# Mutating an antibody against a bacterial phasin domain

The binder covers a helical surface on a bacterial phasin domain-containing protein, where charged and polar side chains surround a few hydrophobic ones. It is an antibody Fv with a heavy chain (HC) and a light chain (LC). All structures here are models, and every effect on binding is predicted from them rather than measured.

Target sequence: MYTEFFKTFSDQTEKNFEPYIKFNKLVTKNVEVLTELQLNAIRTYSDLGLAQMKAASEIKDVTSLTSFNSQQLGVLNKLSQQMMDDSKKLQNIAKEFKDDVEKLASENLKTVTPA

Starting design: VH: EVQLQQSGPELVKPGASVKMSCKASGYSFNLFEMHWVKQKPGQGLEWIGYIYPGDSNTKYNEKFKGKATLTSDKSSSTAYMELSSLTSEDSAVYYCARGETLEYWGQGTLVTVSA VL: DIVMTQSPATLSVTPGDRVSLSCRASQSVLSFLHWYRQKSHESPRLLIKYVSELVSGIPSRFSGSGSGSDFTLSINSVEPEDVGVYYCQNSFNLPYTFGSGTKLEIK

The predicted pose of the binder on its target:
């Protein structure tokens, strides 16, 4: 008697929480991907900045100044490409999250039909 | 676990085209670049280009523009590369590799161009 | 295109030796330099990213150093399983470019 009651109650509770569990899994996946993008961006921008600061501190003559200017142009190009690529990835992460949430909502509507 | 499974070996005639596949699993296919790399027998590695499946954006090594065409299919998590106007110089193993640092690689697709 | 020059082309060593593989870029790639090992009949495997960051699962005997245009991959104590061809790769600019490779052999 009590064992069957706890099993029935547990099963009903699990069914009621399933949509929340699935949504939390979607959020977790997206936070993980976003975190990876952010950490990679921090590494890239920091490395570019530090490289330019180091090169600037080593300017001693025309040769080192020329090398600094050449590196600066390469750094600006890399920075521009990285910012464009990161922006596109952020947009796609947001789009995929939106699509996944809409799919989950659609699935829940199919399983819950008012009388 | 991230896996990249490439299509099997191809034996083709000069002047024909070949299309190979790279099926991805274990990660969000749309969120990572898929790169392609050529390796002629007994030789080094040559970067062909990449596709970002999230928006189908492509970048090509200028050497392979007009030779290689990169596409992807989000629904099957599969990236494709088509090589056109094949010559003996196109005989090689072709790899797909995921991510900006090429952290995961497929097993390679051998293409042999023979009269 | 940035040309990546590796030396030596072949390196024959005894197990336990410390070895260093050189990679030189034709222009600065800053820290955007990665190392791969390709064993016979296998795909390349990423060993080190961004000059010195050891990839998870790669033994600690591997290390990387350098900056700008001169880079070194070091193996503190070579083991028989380390046989293969080692490639450096530029990711600073497109196109990505690989070095010609260094073949590591055991005597």
């Amino acid at each position: 008697m009590y064992t069957e009651f706890f099993k029935t109650f547990s099963d009903q509770t699990e069914k009621n929480f399933e949509p929340y569990i699935k949504f939390n899994k979607l959020v977790t996946k997206n936070v993980e991907v976003l975190t990876e993008l952010q950490l990679n961006a921090i590494r890239t921008y920091s490395d570019l900045g530090l490289a330019q600061m180091k090169a600037a501190s080593e300017i001693k003559d025309v040769t080192s100044l020329t090398s600094f200017n050449s590196q600066q142009l390469g750094v600006l190009n890399k920075l521009s490409q990285q910012m464009m690529d990161d922006s596109k990835k952020l947009q796609n992460i947001a789009k995929e999250f939106k699509d996944d949430v809409e799919k989950l909502a659609s699935e829940n509507l199919k399983t819950v039909t008012p009388a | 676990e991230v896996q990249l499974q490439q299509s099997g070996p191809e034996l083709v005639k000069p002047g024909a085209s070949v299309k190979m596949s790279c099926k991805a699993s274990g990660y969000s296919f749309n969120l990572f670049e898929m790169h392609w790399v050529k390796q002629k027998p007994g030789q080094g590695l040559e970067w062909i280009g990449y596709i970002y499946p999230g928006d189908s954006n492509t970048k090509y090594n200028e050497k392979f523009k007009g030779k290689a065409t990169l596409t992807s299919d989000k629904s099957s998590s599969t990236a494709y590369m088509e090589l056109s106007s094949l010559t003996s110089e196109d005989s090689a193993v072709y790899y797909c590799a995921r991510g900006e640092t090429l952290e995961y690689w497929g097993q390679g697709t051998l293409v042999t161009v023979s009269a | 295109d940035i040309v990546m020059t590796q030396s030596p082309a072949t390196l024959s060593v005894t197990p336990g030796d410390r070895v260093s593989l050189s990679c030189r870029a034709s222009q600065s790639v800053l820290s955007f330099l990665h190392w791969y090992r390709q064993k016979s009949h296998e795909s390349p495997r990423l060993l080190i990213k961004y000059v010195s960051e050891l990839v998870s699962g790669i033994p600690s005997r591997f290390s990387g150093s350098g900056s700008g245009s001169d880079f070194t991959l070091s193996i503190n104590s070579v083991e028989p399983e380390d046989v293969g061809v080692y490639y450096c790769q530029n990711s600073f600019n497109l196109p990505y470019t690989f070095g010609s490779g260094t073949k590591l052999e055991i005597k």

Numbering is sequential along each chain, with no antibody scheme. Binder residues carry HC or LC, and all others belong to the target. Each variant is made from, and compared with, the best design so far.

## LC S31→R + LC Y50→W

LC S31, in CDR-L1, hydrogen-bonds to target D47, and LC Y50, in CDR-L2, rests against R43. Are these mutations likely to reinforce the interaction?

No, it is likely left as is, and the starting design stays. The arginine lies against D47 without forming a salt bridge, while tryptophan takes over the R43 contact, apparently an even trade.

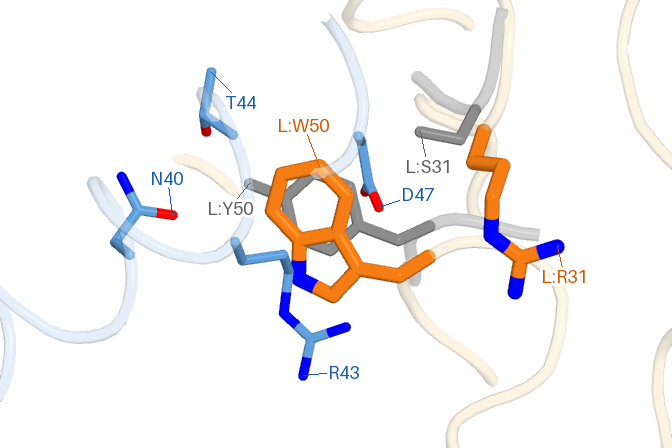
LC Y50→W and LC S31→R near target R43 and D47, with old side chains gray, new ones orange and target residues blue. In every panel, a dashed line is a polar contact in that particular model; the text follows the consensus of the predictions, so the two can differ.

## HC K59→R + LC S28→D

HC K59, in CDR-H2, grazes target Q81, while LC S28, in CDR-L1, has no stable contact. Is this pair likely to make the binder stickier?

No, binding is likely unchanged, and neither is kept. Arginine hydrogen-bonds to Q81 and aspartate brushes Q71, but these contacts may be too peripheral to matter.

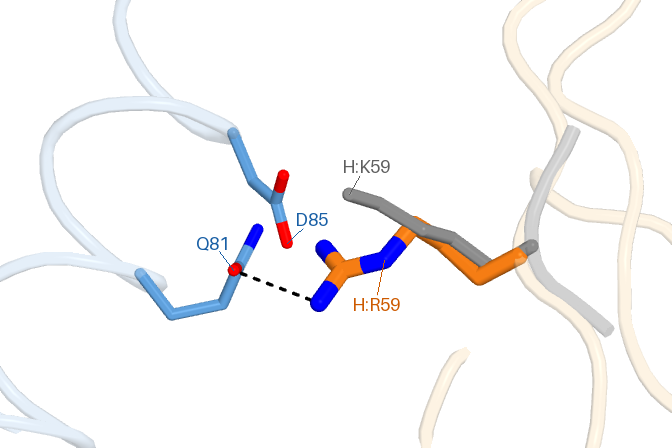
HC K59→R near target Q81 and D85.

## HC F32→K + LC F92→W

HC F32, in CDR-H1, lies against target E36, and LC F92, in CDR-L3, against K78. Is this variant expected to enhance or reduce affinity?

It is expected to reduce it and is dropped. The model cannot place the binder reliably, so contacts offer no explanation and neither mutation can be singled out.

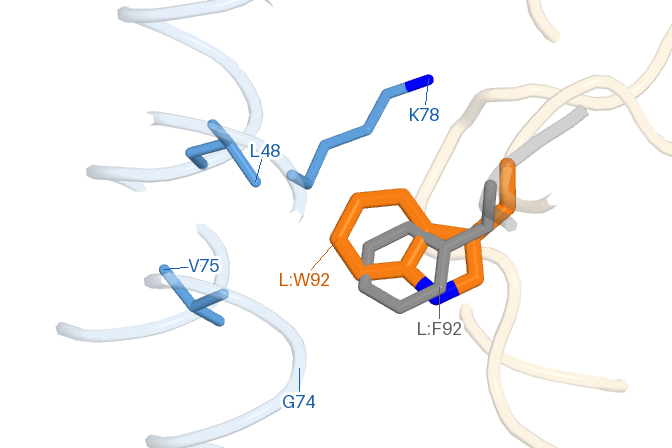
LC F92→W with target L48, V75 and K78.

## HC N57→L + LC Y50→G

HC N57, in CDR-H2, only skims target K88, while LC Y50 covers R43. How do these mutations change affinity?

They probably leave it unchanged, so the starting design stays. Leucine settles against K88, and glycine gives up the R43 contact. The effects may cancel, or both may be small.

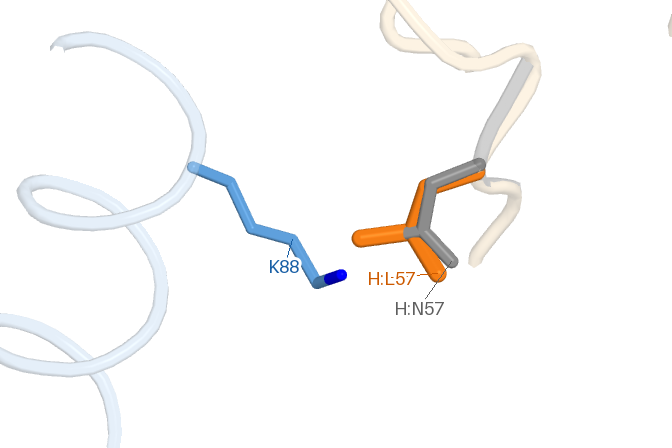
HC N57→L beside target K88.

## HC Y52→W + LC N93→S

HC Y52, in CDR-H2, sits against target K89 and N92, hydrogen-bonding to the latter. LC N93, in CDR-L3, makes no lasting contact. Is the interaction likely to be reinforced?

No, it likely stays as it was, and the pair is set aside. Tryptophan contacts D85, K88 and K89 and hydrogen-bonds to D85, while serine remains unengaged. The salt bridges from HC E33 and HC E100 to K89 disappear, perhaps offsetting the gain.

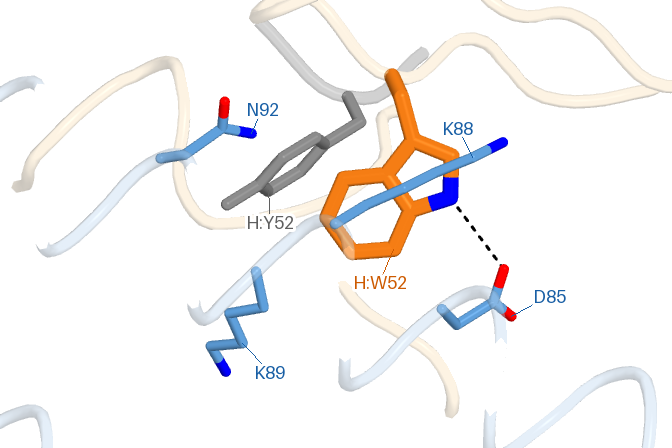
HC Y52→W among target D85, K88, K89 and N92.

## HC Y52→F + LC Y50→K

The hydroxyl-bearing HC Y52 hydrogen-bonds to target N92, and LC Y50 leans on R43. Is replacing both tyrosines likely to make the binder stickier?

No, it is likely just as sticky, and both tyrosines stay. Phenylalanine still contacts K89 and N92, suggesting that the ring matters more than the hydroxyl. Lysine gains a hydrogen bond to T44 and a salt bridge to D47, but HC E33 loses its bridge to K89.

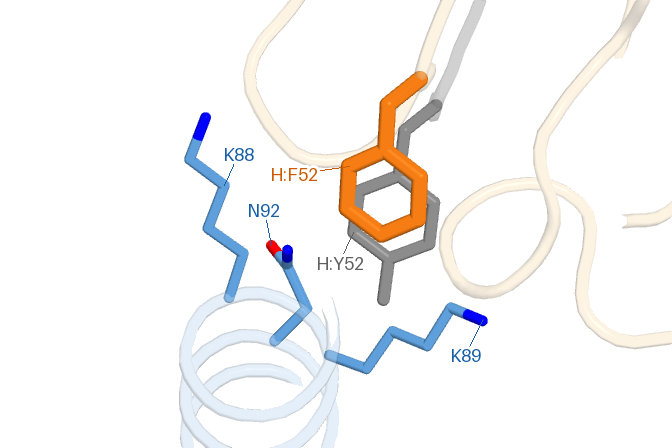
HC Y52→F with target K88, K89 and N92.

## HC N30→S + HC Y52→H

HC N30, in CDR-H1, hydrogen-bonds through its backbone to target N92, which HC Y52 also touches. Is this pair expected to be affinity-enhancing or affinity-reducing?

It is expected to be neither and is not kept. Serine hydrogen-bonds to E96 and histidine to D85, so the polar contacts seem to move without improving.

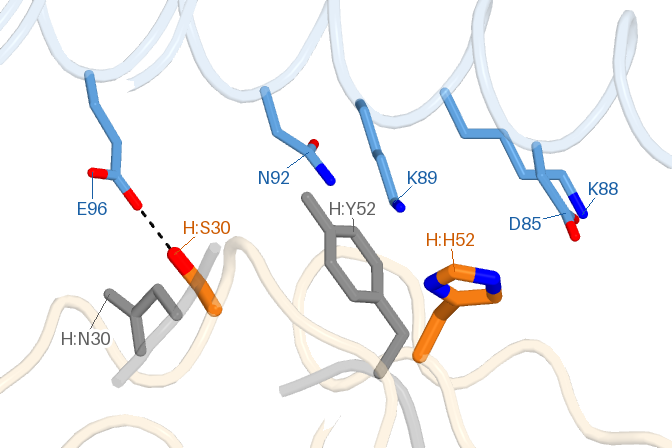
HC Y52→H and HC N30→S with target D85, N92 and E96.

## LC F32→N + LC F92→P

LC F32, in CDR-L1, touches target T44, L48 and K78, and LC F92 also meets K78. How does this variant change affinity?

It probably lowers it, and the starting design stays. No dependable binding position emerges, so any reason is tentative. Removing neighboring rings may leave a gap, or proline may distort CDR-L3.

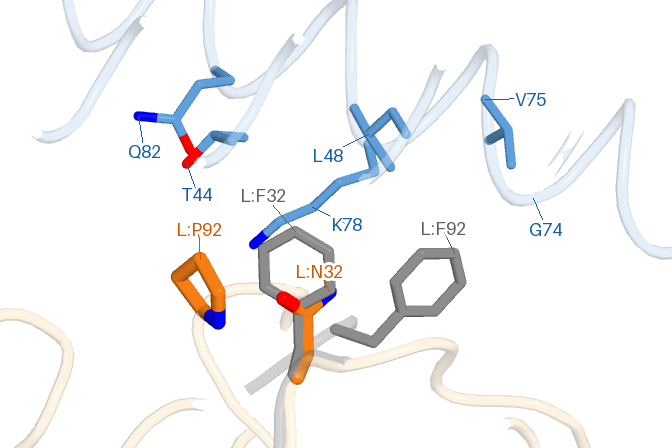
LC F32→N and LC F92→P laid onto the earlier design's pose, near target T44, L48 and K78.

## HC D55→R + LC L30→W

HC D55, in CDR-H2, brushes target K88, and LC L30, in CDR-L1, rests on A51. Are these larger side chains likely to reinforce the interaction?

No, it is likely left as is, and neither is kept. Arginine hydrogen-bonds to Q91 and touches N92, while tryptophan spreads over L48, A51, Q52, Q71 and V75. Why the added contact brings no benefit is unclear.

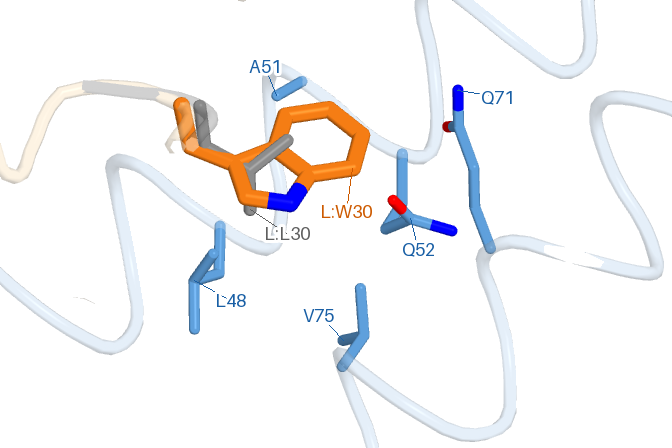
LC L30→W among target L48, A51, Q52, Q71 and V75.

## LC Y50→M + LC S91→E

LC Y50 lies along target R43, and LC S91, in CDR-L3, makes a backbone hydrogen bond to K78. Is this pair likely to make the binder stickier?

No, binding is likely unchanged, so the starting design stays. Methionine touches R43 and D47. Glutamate keeps the backbone bond but forms no salt bridge with K78, so its charge seems to go unused.

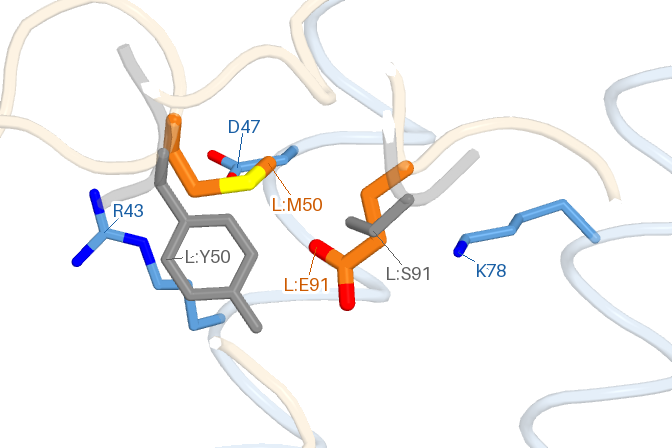
LC Y50→M and LC S91→E with target R43, D47 and K78.

## HC S28→L + LC F32→H

HC S28, in CDR-H1, just reaches target K29 and E96, while LC F32 spans T44, L48 and K78. Are these mutations expected to enhance or reduce affinity?

They are expected to enhance it, and this variant becomes the best design so far. Leucine lies against K29, plausibly using the hydrocarbon stretch of that side chain. Histidine retains only T44, while HC F32 gains V33 and LC L30 gains D47. Both loops may sit better, but the credit cannot be divided.

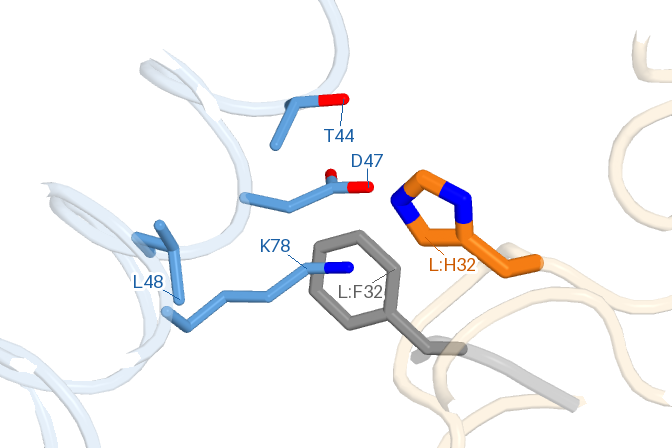
LC F32→H near target T44, L48 and K78.

## LC Y50→W + LC F92→Y

LC Y50 now hydrogen-bonds to target N40 besides touching R43. LC F92 lies against K78 and bonds to it through the backbone. How does this pair change affinity?

It probably raises it, and both mutations are carried forward. Tryptophan keeps R43 but loses the N40 hydrogen bond, and tyrosine keeps both K78 contacts. Aromatic rings suit long, positively charged side chains, yet the contacts do not explain the gain. The same tryptophan brought no predicted benefit earlier, with a different partner and background.

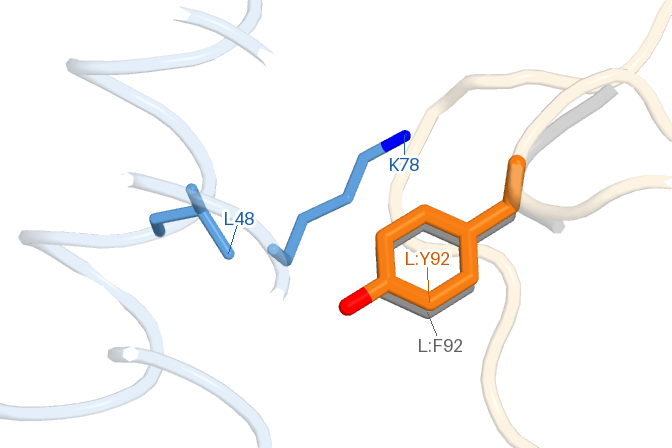
LC F92→Y beside target L48 and K78.

## HC L31→Y + HC G54→L

HC L31, in CDR-H1, nestles among target V33, N92, I93 and E96. HC G54, in CDR-H2, lightly touches N92 and E96. Is enlarging both likely to reinforce the interaction?

No, it is likely badly undermined, and the variant is dropped. Tyrosine loses N92, the new leucine presses on N92, I93 and E96, and HC N30 loses its hydrogen bonds to N92 and E96. Two bulkier residues may be crowding one patch.

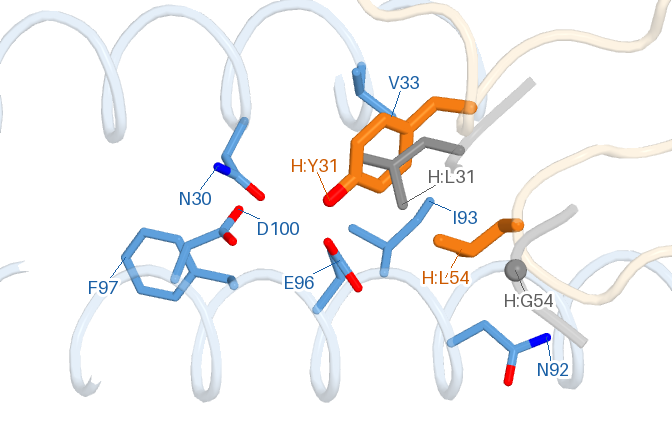
HC L31→Y and HC G54→L around target V33, N92, I93 and E96.

## LC L30→Y + LC S31→L

LC L30 contacts target D47 and L48, and LC S31 hydrogen-bonds to D47. Is this pair likely to make the binder stickier?

No, it is likely less sticky, and neither is kept. The binder shifts, with tyrosine on L48 and A51 and leucine against D47, bonding through its backbone. Replacing a hydroxyl with hydrocarbon beside an acid may be costly, though the tyrosine could also be responsible.

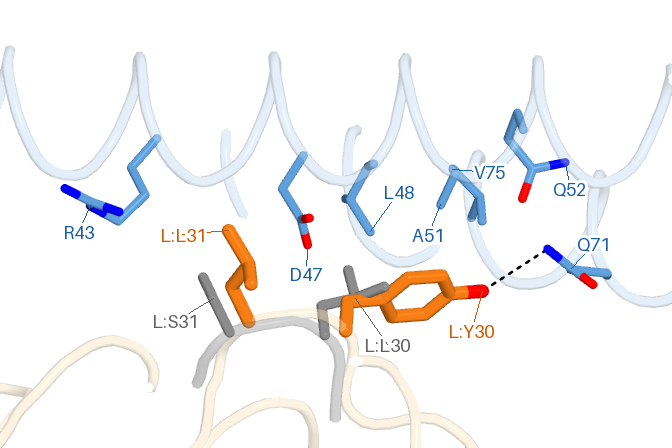
LC L30→Y and LC S31→L near target D47, L48 and A51.

## HC F32→Y + HC G54→A

HC F32 rests on target V33, and HC G54 skims N92 and E96. Is this variant expected to be affinity-enhancing or affinity-reducing?

It is expected to be enhancing and becomes the best design so far. Tyrosine keeps V33, and alanine meets N92. HC D55 also gains contact and a hydrogen bond with N92, while HC N30 and HC Y52 lose their bonds to it. A methyl group may fit where leucine seemed crowded, although the tyrosine may contribute too.

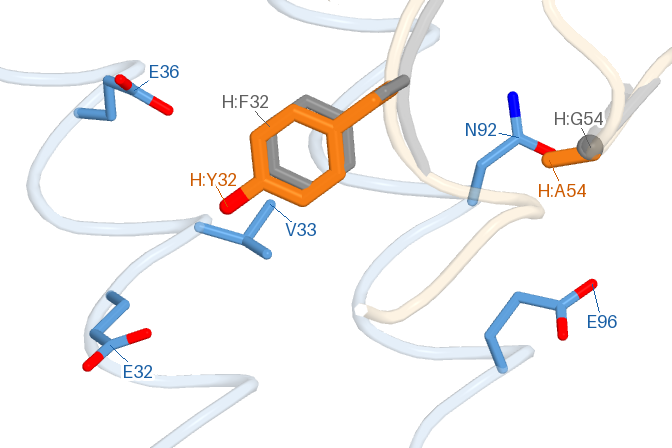
HC F32→Y and HC G54→A with target V33, E36 and N92.

## HC Y52→G + LC L30→F

HC Y52 covers target K89 and N92, and LC L30 touches D47 and L48. How do these mutations change affinity?

They probably lower it sharply and are dropped. Glycine makes no stable contact, neighboring residues lose contact with K89 and N92, and phenylalanine moves to L48 and A51. The missing ring is a plausible cause, since other rings are tolerated there, but phenylalanine may share the blame.

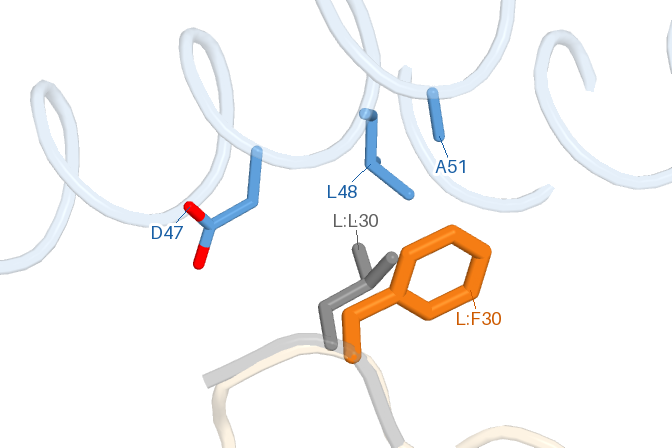
LC L30→F with target D47, L48 and A51.

## HC L31→Q + HC Y52→E

HC L31 sits among target V33, N92, I93 and E96, and HC Y52 lies against K89 and N92. Is this pair likely to reinforce the interaction?

No, it likely undermines it, and neither is kept. Glutamine hydrogen-bonds to target N30 but loses N92, while glutamate hardly reaches K88 and K89. Polar groups seem to be poor substitutes for the packing here, even with opposite charges nearby.

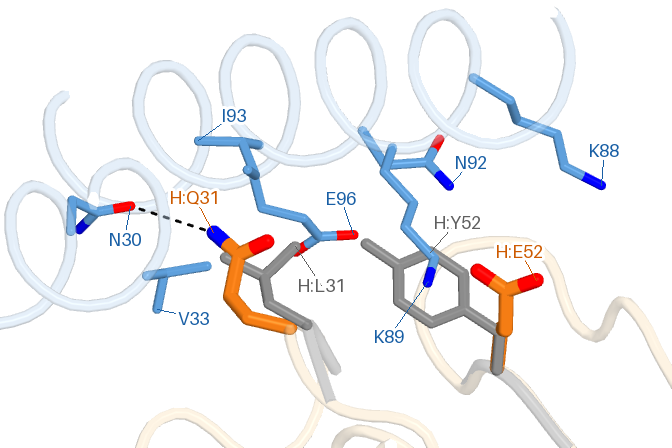
HC L31→Q and HC Y52→E with target N30, V33, K88 and K89.

## HC L28→K + HC D55→N

HC L28 rests on target K29 and N30, and HC D55 touches and hydrogen-bonds to N92. Are these mutations likely to make the binder stickier?

No, it is likely less sticky, and the variant is dropped. Lysine forms salt bridges with E96 and D100, but framework residue HC K74 loses its bridge to E96, and asparagine only brushes N92. The new bridges apparently fail to repay those losses.

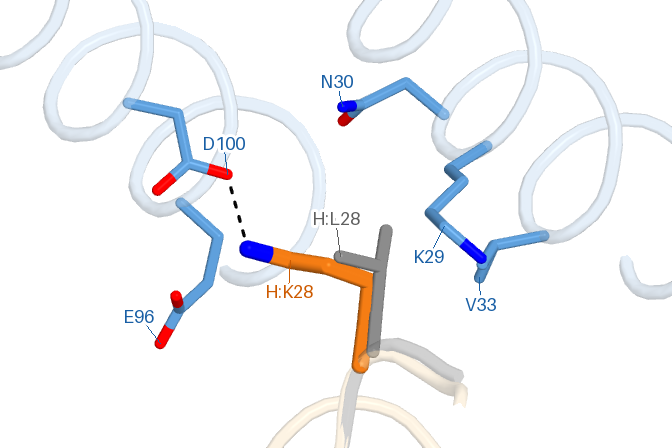
HC L28→K near target K29, E96 and D100.

## The resulting design

The best design overall carries HC S28→L + HC F32→Y + HC G54→A + LC F32→H + LC Y50→W + LC F92→Y. It is predicted to bind far better than the start, with moderate confidence in the modelled interface.

Final design: VH: EVQLQQSGPELVKPGASVKMSCKASGYLFNLYEMHWVKQKPGQGLEWIGYIYPADSNTKYNEKFKGKATLTSDKSSSTAYMELSSLTSEDSAVYYCARGETLEYWGQGTLVTVSA VL: DIVMTQSPATLSVTPGDRVSLSCRASQSVLSHLHWYRQKSHESPRLLIKWVSELVSGIPSRFSGSGSGSDFTLSINSVEPEDVGVYYCQNSYNLPYTFGSGTKLEIK

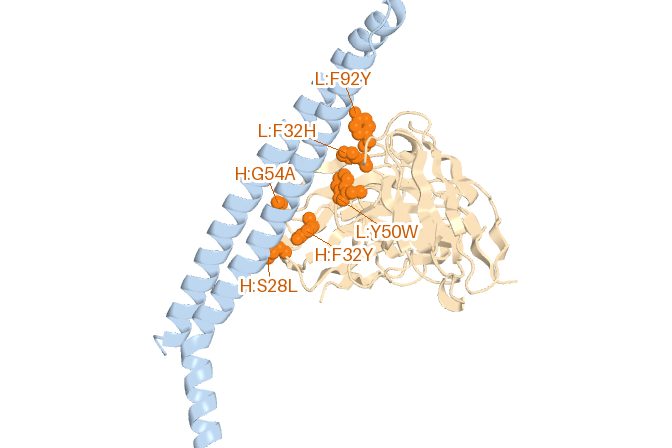
The whole final complex, with the target pale blue, the binder pale orange and side chains that differ from the start as orange spheres.

## What this target wants from a binder

Because mutations come in pairs, preferences at single positions are inferences. On the heavy chain, the predictions favor leucine at HC 28 against target K29 and at HC 31 against V33 and I93. They favor tyrosine at HC 32 on V33, a ring at HC 52 over K89, and a small alanine at HC 54 beside N92. Around these, HC D55 hydrogen-bonds to N92, HC N30 and HC K74 engage E96, and HC E33 and HC E100 pair with K89.

On the light chain, they favor LC L30 and LC S31 at target D47, LC H32 on T44, and LC Y92 along K78. LC W50 and LC E53 meet R43, though LC 50 tolerates varied side chains.

The predictions argue against enlarging HC 31 and HC 54 together, removing the HC 52 ring, enlarging LC 30 and LC 31 together, or stripping the rings from both LC 32 and LC 92. Added charges bring no predicted gain in any variant, so the models favor a close fit over extra salt bridges.